Biochemist: How does a binder grip a site that mixes greasy helical side chains with charged residues and open loop backbone? The target is a bacterial DGC domain protein: MKDCQDKLLVYACSGCSSAAQTANNIALKMDREDVAEMSCIAGVGGDVKPLVKTATSGRPIIAIDGCPLHCAKHCLARHDVSPEWHVDLSTYAIKKQKGVDPDPEEVDRTYTLLIREMPKQMND

The starting nanobody, numbered sequentially rather than by an antibody scheme, is: QLQLVESGGGLVQAGGSLRLSCTASGSISLAGWFRQGPGKEREFVAVIIWKTGNAYYVDSVKGRFTISRDNAKNTLYLQMNSLKSEDTAVYYCAAFHRRRGLKLYWGKGTRVTVSS

Predicted complex (target, then binder):
Amino acid sequence: MKDCQDKLLVYACSGCSSAAQTANNIALKMDREDVAEMSCIAGVGGDVKPLVKTATSGRPIIAIDGCPLHCAKHCLARHDVSPEWHVDLSTYAIKKQKGVDPDPEEVDRTYTLLIREMPKQMND
Amino acid sequence: QLQLVESGGGLVQAGGSLRLSCTASGSISLAGWFRQGPGKEREFVAVIIWKTGNAYYVDSVKGRFTISRDNAKNTLYLQMNSLKSEDTAVYYCAAFHRRRGLKLYWGKGTRVTVSS
């Protein structure tokens, strides 16, 4: 029977707004704390072969979007990939602001909420 | 496959302390404790990021409970101080395997009873 090693992937939108950068910073934190492996959403959106191969590998995916446009989710959908958990930061009261950097406290607070939710999302 | 075995539960008087342990059979990325009180739904208690030791708690236990881990023993701990009758529950260890993505593994639970 299949017993594959499927380390969790995380993708984040990476636009110019504070919300998009909050999504990006959360994904980076997941990677650096060894909660997930962050991969490149731009490569998926741009059909770059090795990055698409990673996204279509069958590994479980968290996709983090900063707003309801869902750019990260759409990039994955181009390749018939659906994330096991899709996070839209607008539902966490994260305001999209152009020309503004993400608030580090808001990034940390939201990361904390997502880490706490992760077991609940996967509760059998 | 990740096997989780809890221990350390028991009967304790209000104001007392207990330390729960959970030994894991594999590599962990994120681990935590949940509890289910009589007639209640299972609730989140605490979670720890295995690599960094960073910990997060439900508000009702902040300042009283401490989650920790020992990498060498592959063991998760919950130190419970200033116990209240409301803390009476079956406590479950739960963890994500570092290489099994979003699959959550559970122990069988250990009973904690806080008497007045």

Structural biologist: All structures and binding effects here are computed, and none has been checked by experiment. Each candidate is compared with the parent, the best design so far.

Biochemist: Binder R99 makes backbone hydrogen bonds with target D6 and K7. Would you expect R99N to help engagement?

Structural biologist: Yes, it is predicted to help, and it carries forward. N99 keeps the bond to D6. The contacts don't explain the gain, though less positive charge near K7 may contribute.

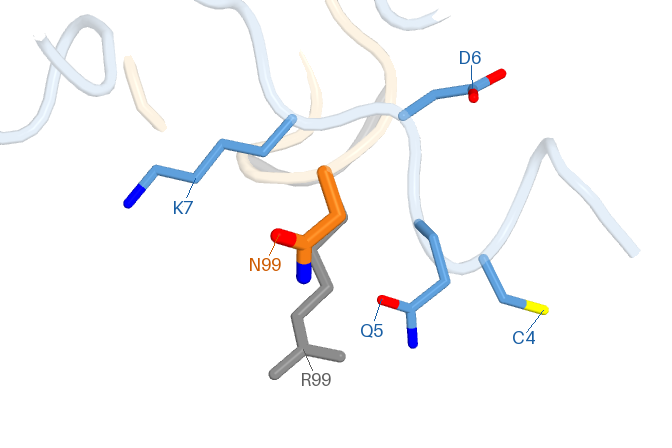
R99N, with the old side chain gray, the new one orange, and target C4, Q5, D6 and K7 blue. Throughout, dashed lines are the polar contacts of just the one model drawn; the text counts only contacts that most of the models share.

Biochemist: Binder L102 rests against target L8, I62 and M122. Is L102K likely to strengthen binding?

Structural biologist: Yes, by prediction, so it joins the parent. K102 lies against target P60 instead. Lysine may suit a partly exposed spot, but the contacts offer no clear reason.

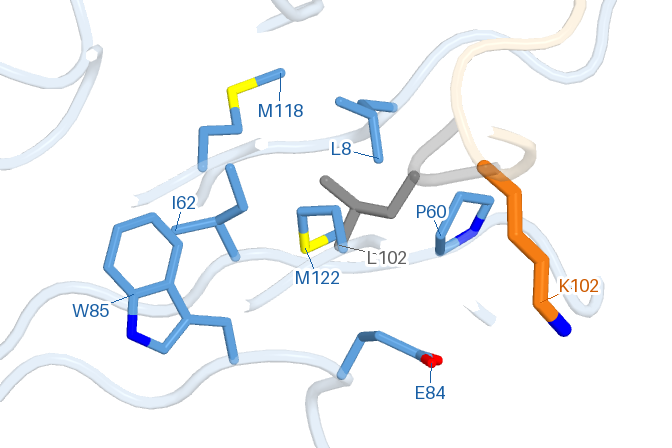
L102K among target L8, P60, I62 and M122.

Biochemist: Binder I49 touches target E33, V35 and Y111. Is I49N better, worse or a tie?

Structural biologist: Worse, as modelled. N49 hydrogen-bonds to the E33 backbone, and binder L30 now reaches V35, but that probably cannot repay the loss of isoleucine's nonpolar packing.

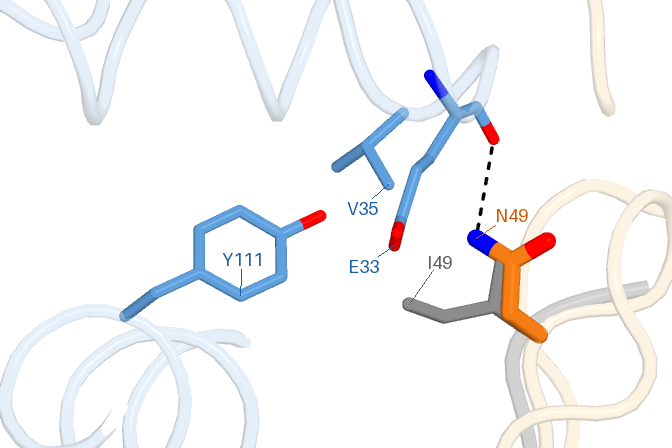
I49N beside target E33, V35 and Y111.

Biochemist: Binder S29 only grazes target D34. Would S29G compromise the hold?

Structural biologist: Yes, a weaker hold is expected. G29 grazes D34 too, so the contacts don't say why. Glycine may make the loop too flexible.

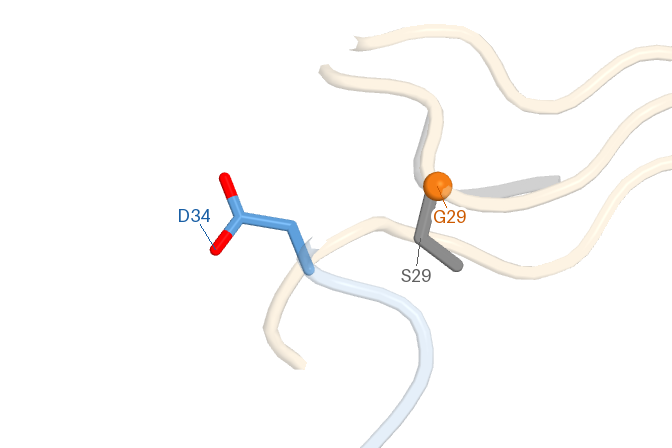
S29G near target D34.

Biochemist: In the current parent, binder N99 pairs with the backbone of target D6 and K7. Should N99P help engagement?

Structural biologist: No, it is predicted to hinder it severely. P99 loses both bonds and just brushes D6. Proline has no amide hydrogen and restricts the backbone, which probably disrupts the pairing.

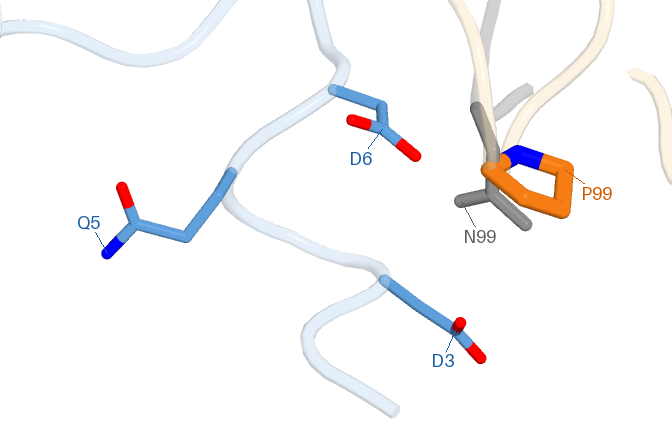
N99P with target D3, Q5 and D6.

Biochemist: Consider F96M/N99Y/K102R. Binder F96 contacts target M118, P119 and M122, while N99 has its backbone pairing and K102 meets target P60. Is stronger binding likely?

Structural biologist: No, predicted binding weakens. M96 loses P119, Y99 bonds only to target K7, and R102 adds a bond to the target's G58 backbone. Binder Y56 also leaves target I115 and R116. No single change can take the blame.

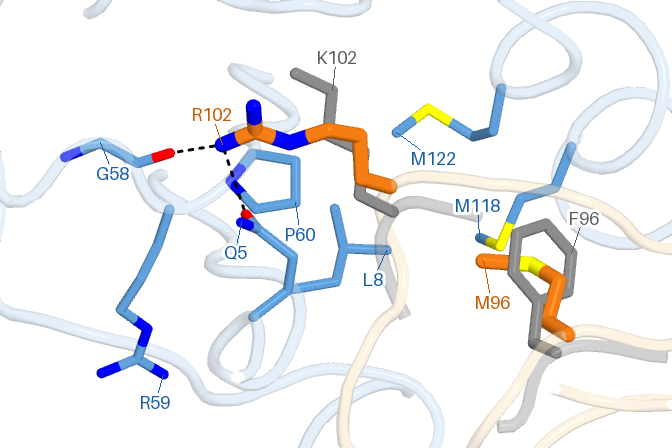
K102R and F96M with target G58, P60, M118 and M122.

Biochemist: I49W replaces the binder isoleucine lying against target E33, V35 and Y111. Better, worse or tie?

Structural biologist: Far worse in the prediction. The tryptophan cannot be placed reliably, so its contacts are unknown. It may simply be too large for this spot.

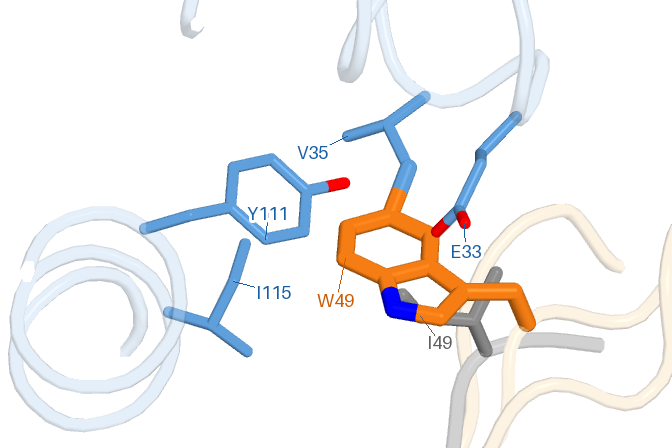
I49W with target E33, V35, Y111 and I115.

Biochemist: Binder K102 leans on target P60. Would K102Y loosen the hold?

Structural biologist: Yes, that is the expectation. Y102 keeps P60 and adds target M122, but binder N99 loses its backbone bond to target K7. Fitting the ring may shift the loop.

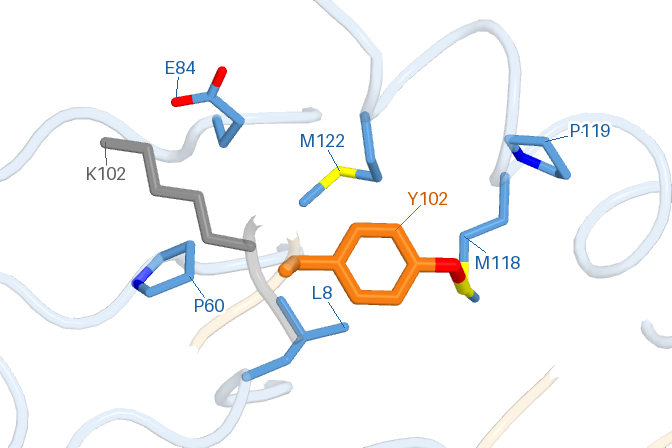
K102Y near target L8, P60 and M122.

Biochemist: Binder F96 sits on target M118, P119 and M122. Would you expect F96R to help?

Structural biologist: No, modelled engagement suffers greatly. R96 hardly reaches those residues, and binder L30, I49 and Y56 lose contacts, although K102 gains a salt bridge to target E84. A charge probably suits this nonpolar patch poorly.

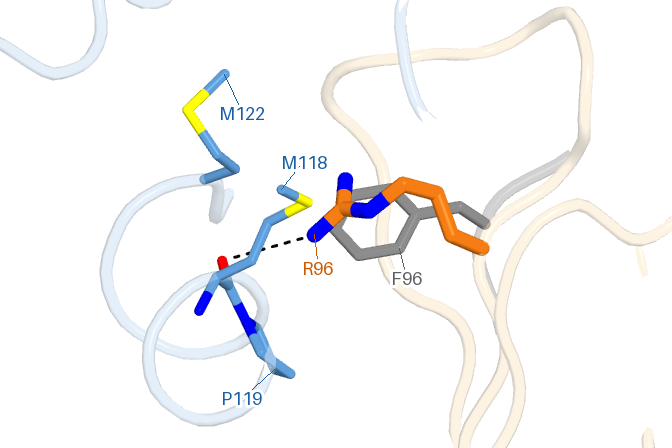
F96R facing target M118, P119 and M122.

Biochemist: F96Y adds a hydroxyl to the ring on that same patch. Is it likely to strengthen binding?

Structural biologist: No, it is predicted to be about neutral, so the parent stays. Y96 touches target M118 and M122 and hydrogen-bonds to their backbones, while binder K102 gains bonds to target E84 and D124. Lost packing, including the ring's contact with target P119, may offset this.

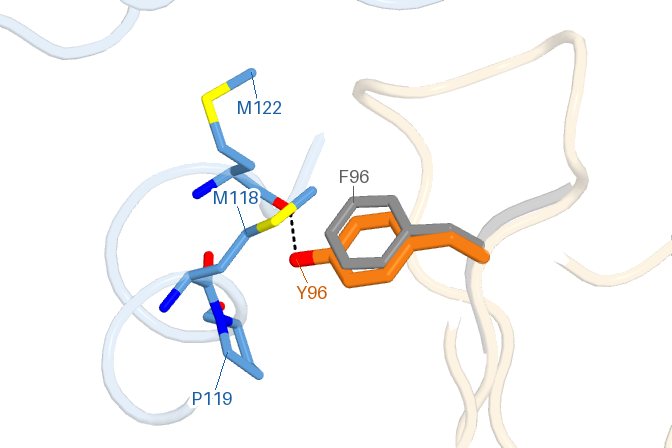
F96Y facing target M118, P119 and M122.

Biochemist: Binder L104 contacts target P119 and N123. How would you tag L104I: better, worse or tie?

Structural biologist: Much worse, as computed. I104 keeps only P119, while binder L30 loses target M118 and binder Y56 loses target I115 and R116. Branching closer to the backbone may alter how the binder sits on the helix.

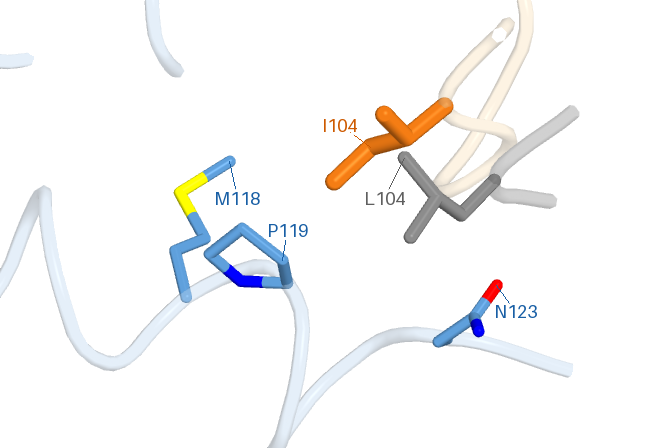
L104I beside target M118, P119 and N123.

Biochemist: Take V47L/F96L/R100N. Binder V47 touches target I115, F96 covers the methionine patch, and R100 skims target D6. Would these changes compromise the hold?

Structural biologist: Unlikely; the predicted hold tightens, and this candidate becomes the parent. L47 spans target I115, R116 and P119, L96 just grazes target L8 and M118, and N100 still skims D6. Binder K102 gains a salt bridge to D6, while N99 loses its bond to target K7. The longer reach of L47 is a plausible contributor, but the changes cannot be credited separately.

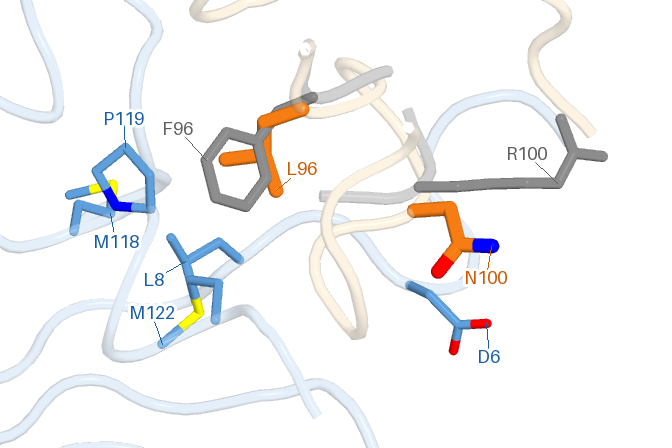
F96L and R100N with target D6, L8, M118, P119 and M122.

Biochemist: Should K51T/Y56F/K103L help engagement? Binder K51 bonds to the target's R32 backbone and touches its E33 and D34. Y56 lies on target T112, I115 and R116, and K103 brushes target M122 and D124.

Structural biologist: No, it is expected to hinder it badly. T51 bonds to the E33 backbone instead, F56 keeps the ring's contacts, and L103 remains peripheral. Binder K102 loses its salt bridge, which may matter, but the responsible change is unclear.

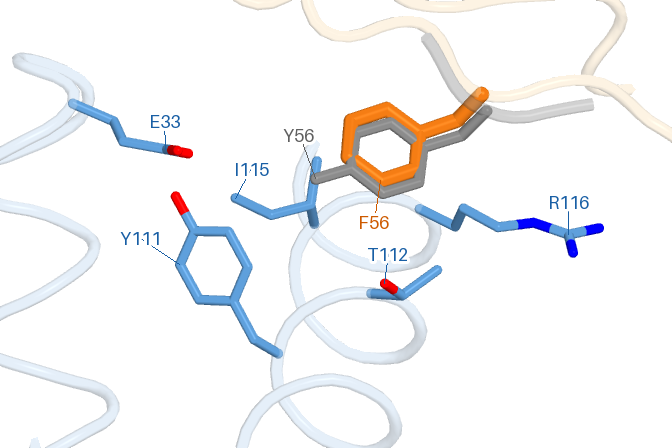
Y56F against target T112, I115 and R116.

Biochemist: Binder K102 now has its salt bridge to target D6 as well as contact with P60. Is K102Y likely to strengthen binding in this parent?

Structural biologist: No, predicted binding falls sharply. Y102 retains only P60, and binder G101 loses its backbone bond to D6. Giving up both links to D6 may explain the larger penalty this time.

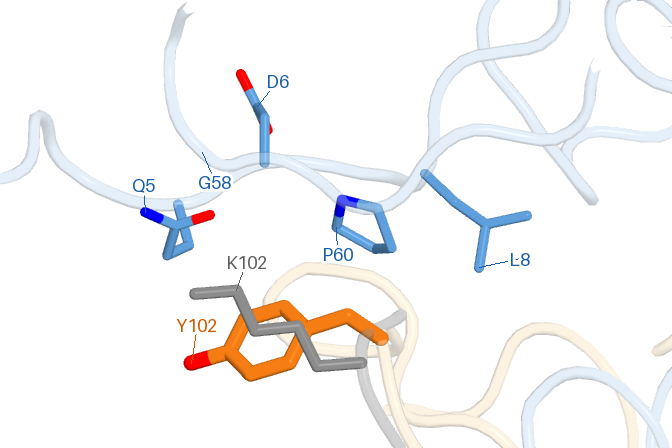
K102Y near target D6, L8 and P60.

Biochemist: Binder G101 makes that backbone bond with target D6. Is G101L better, worse or a tie?

Structural biologist: Far worse, by prediction. L101 reaches target L8, but the backbone bond and the neighboring salt bridge both disappear. The loop probably needs glycine's small size or conformational freedom.

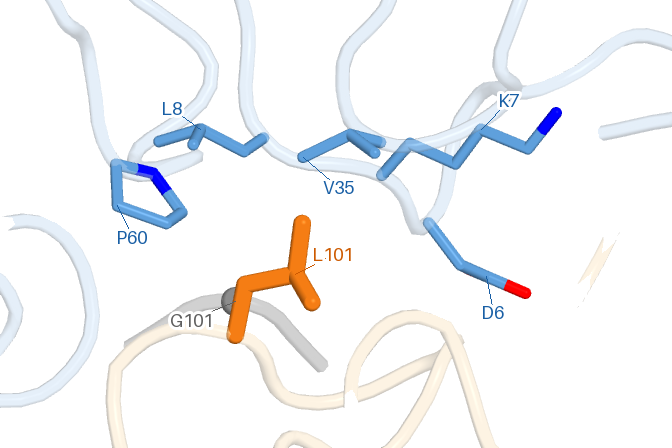
G101L beside target D6, K7 and L8.

Biochemist: Binder N99 touches target D3 and C4 and bonds to the D6 backbone. Would N99D compromise the hold?

Structural biologist: Unlikely; the modelled hold stays about the same, and the parent keeps N99. D99 pairs with the backbone of target D6 and K7, suggesting that main-chain bonding matters more here than the side-chain amide.

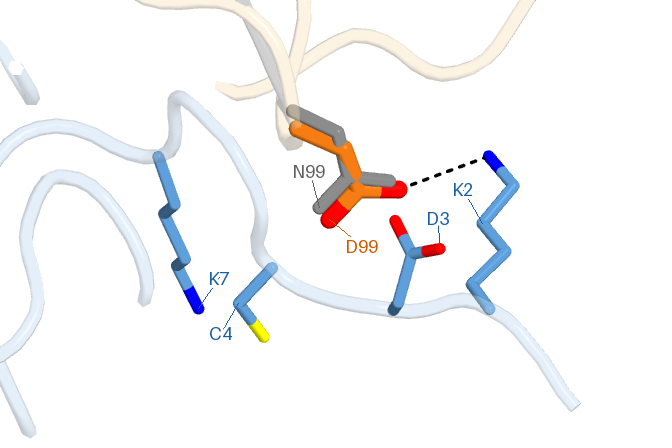
N99D with target K2, D3, C4 and K7.

Biochemist: K102F replaces the binder lysine that meets target D6 and P60. Would you expect it to help?

Structural biologist: No, predicted engagement seems unaffected, so lysine stays. F102 nestles among target L8, P60, I62, E84, W85, Q121 and M122. Broad packing apparently makes up for the salt bridge. Tyrosine does not settle in this way, perhaps because its hydroxyl is costly to bury.

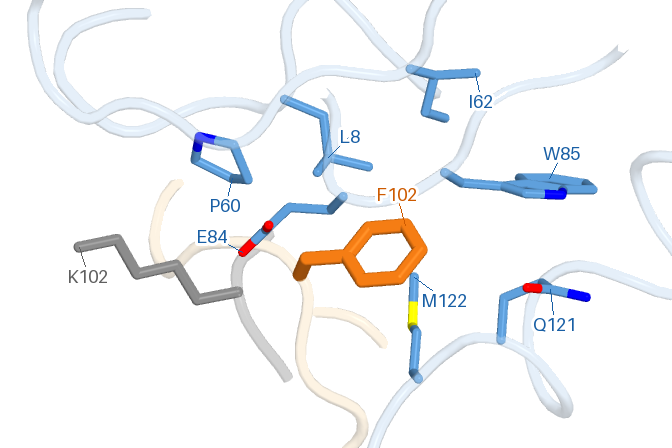
K102F among target L8, P60, I62, W85 and M122.

Biochemist: L47V/N99R/K102L restores starting residues. Binder L47 spans target I115, R116 and P119, N99 meets target D3, C4 and D6, and K102 holds target D6 and P60. Is stronger binding likely?

Structural biologist: No, computed binding is far weaker. V47 reaches only I115, R99 and L102 make merely glancing contacts, and binder I49 and Y56 lose packing. The restored positions appear to matter as a group, though their shares are unresolved.

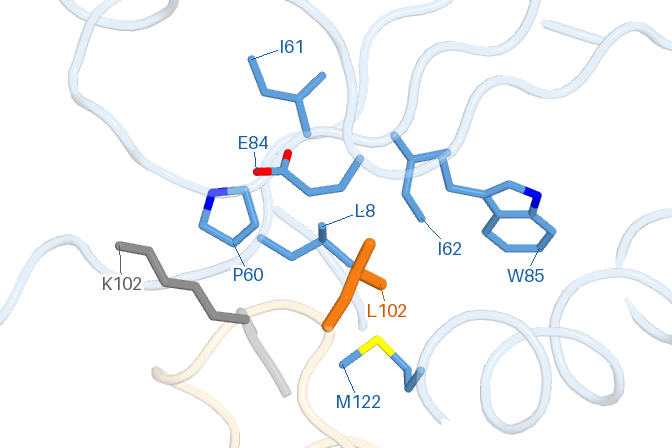
K102L near target L8, P60, I62 and M122.

Biochemist: Which design comes out best overall?

Structural biologist: The one carrying V47L/F96L/R99N/R100N/L102K: QLQLVESGGGLVQAGGSLRLSCTASGSISLAGWFRQGPGKEREFVALIIWKTGNAYYVDSVKGRFTISRDNAKNTLYLQMNSLKSEDTAVYYCAALHRNNGKKLYWGKGTRVTVSS

It is predicted to be far better than the start, and its interface is modelled with confidence.

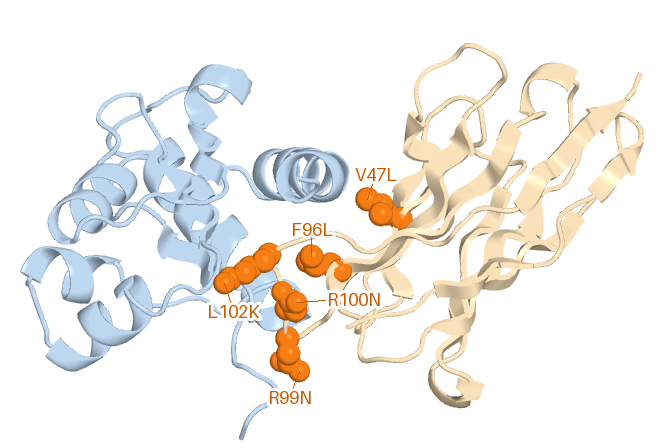
The whole final complex, with the target pale blue, the binder pale orange and side chains that differ from the start as orange spheres.

Biochemist: So what does this target want from a binder?

Structural biologist: The predictions favor well-fitted nonpolar side chains along the target helix from Y111 to M122, supplied by binder L47, I49, Y56 and L104. Shape appears to count, with isoleucine preferred at 49 and leucine at 104. Position 96 accepts phenylalanine or tyrosine, and leucine alongside other changes. Binder K51, N54 and R98 provide polar partners for target R32 to D34, though their individual worth is untested.

At target D6, the predictions favor backbone pairing through asparagine or aspartate at binder 99 and glycine at 101. Position 102 can offer either lysine for a salt bridge or phenylalanine for broad packing. In the binder, they argue against glycine at 29, asparagine or tryptophan at 49, arginine at 96, proline at 99, leucine at 101, tyrosine at 102 and isoleucine at 104.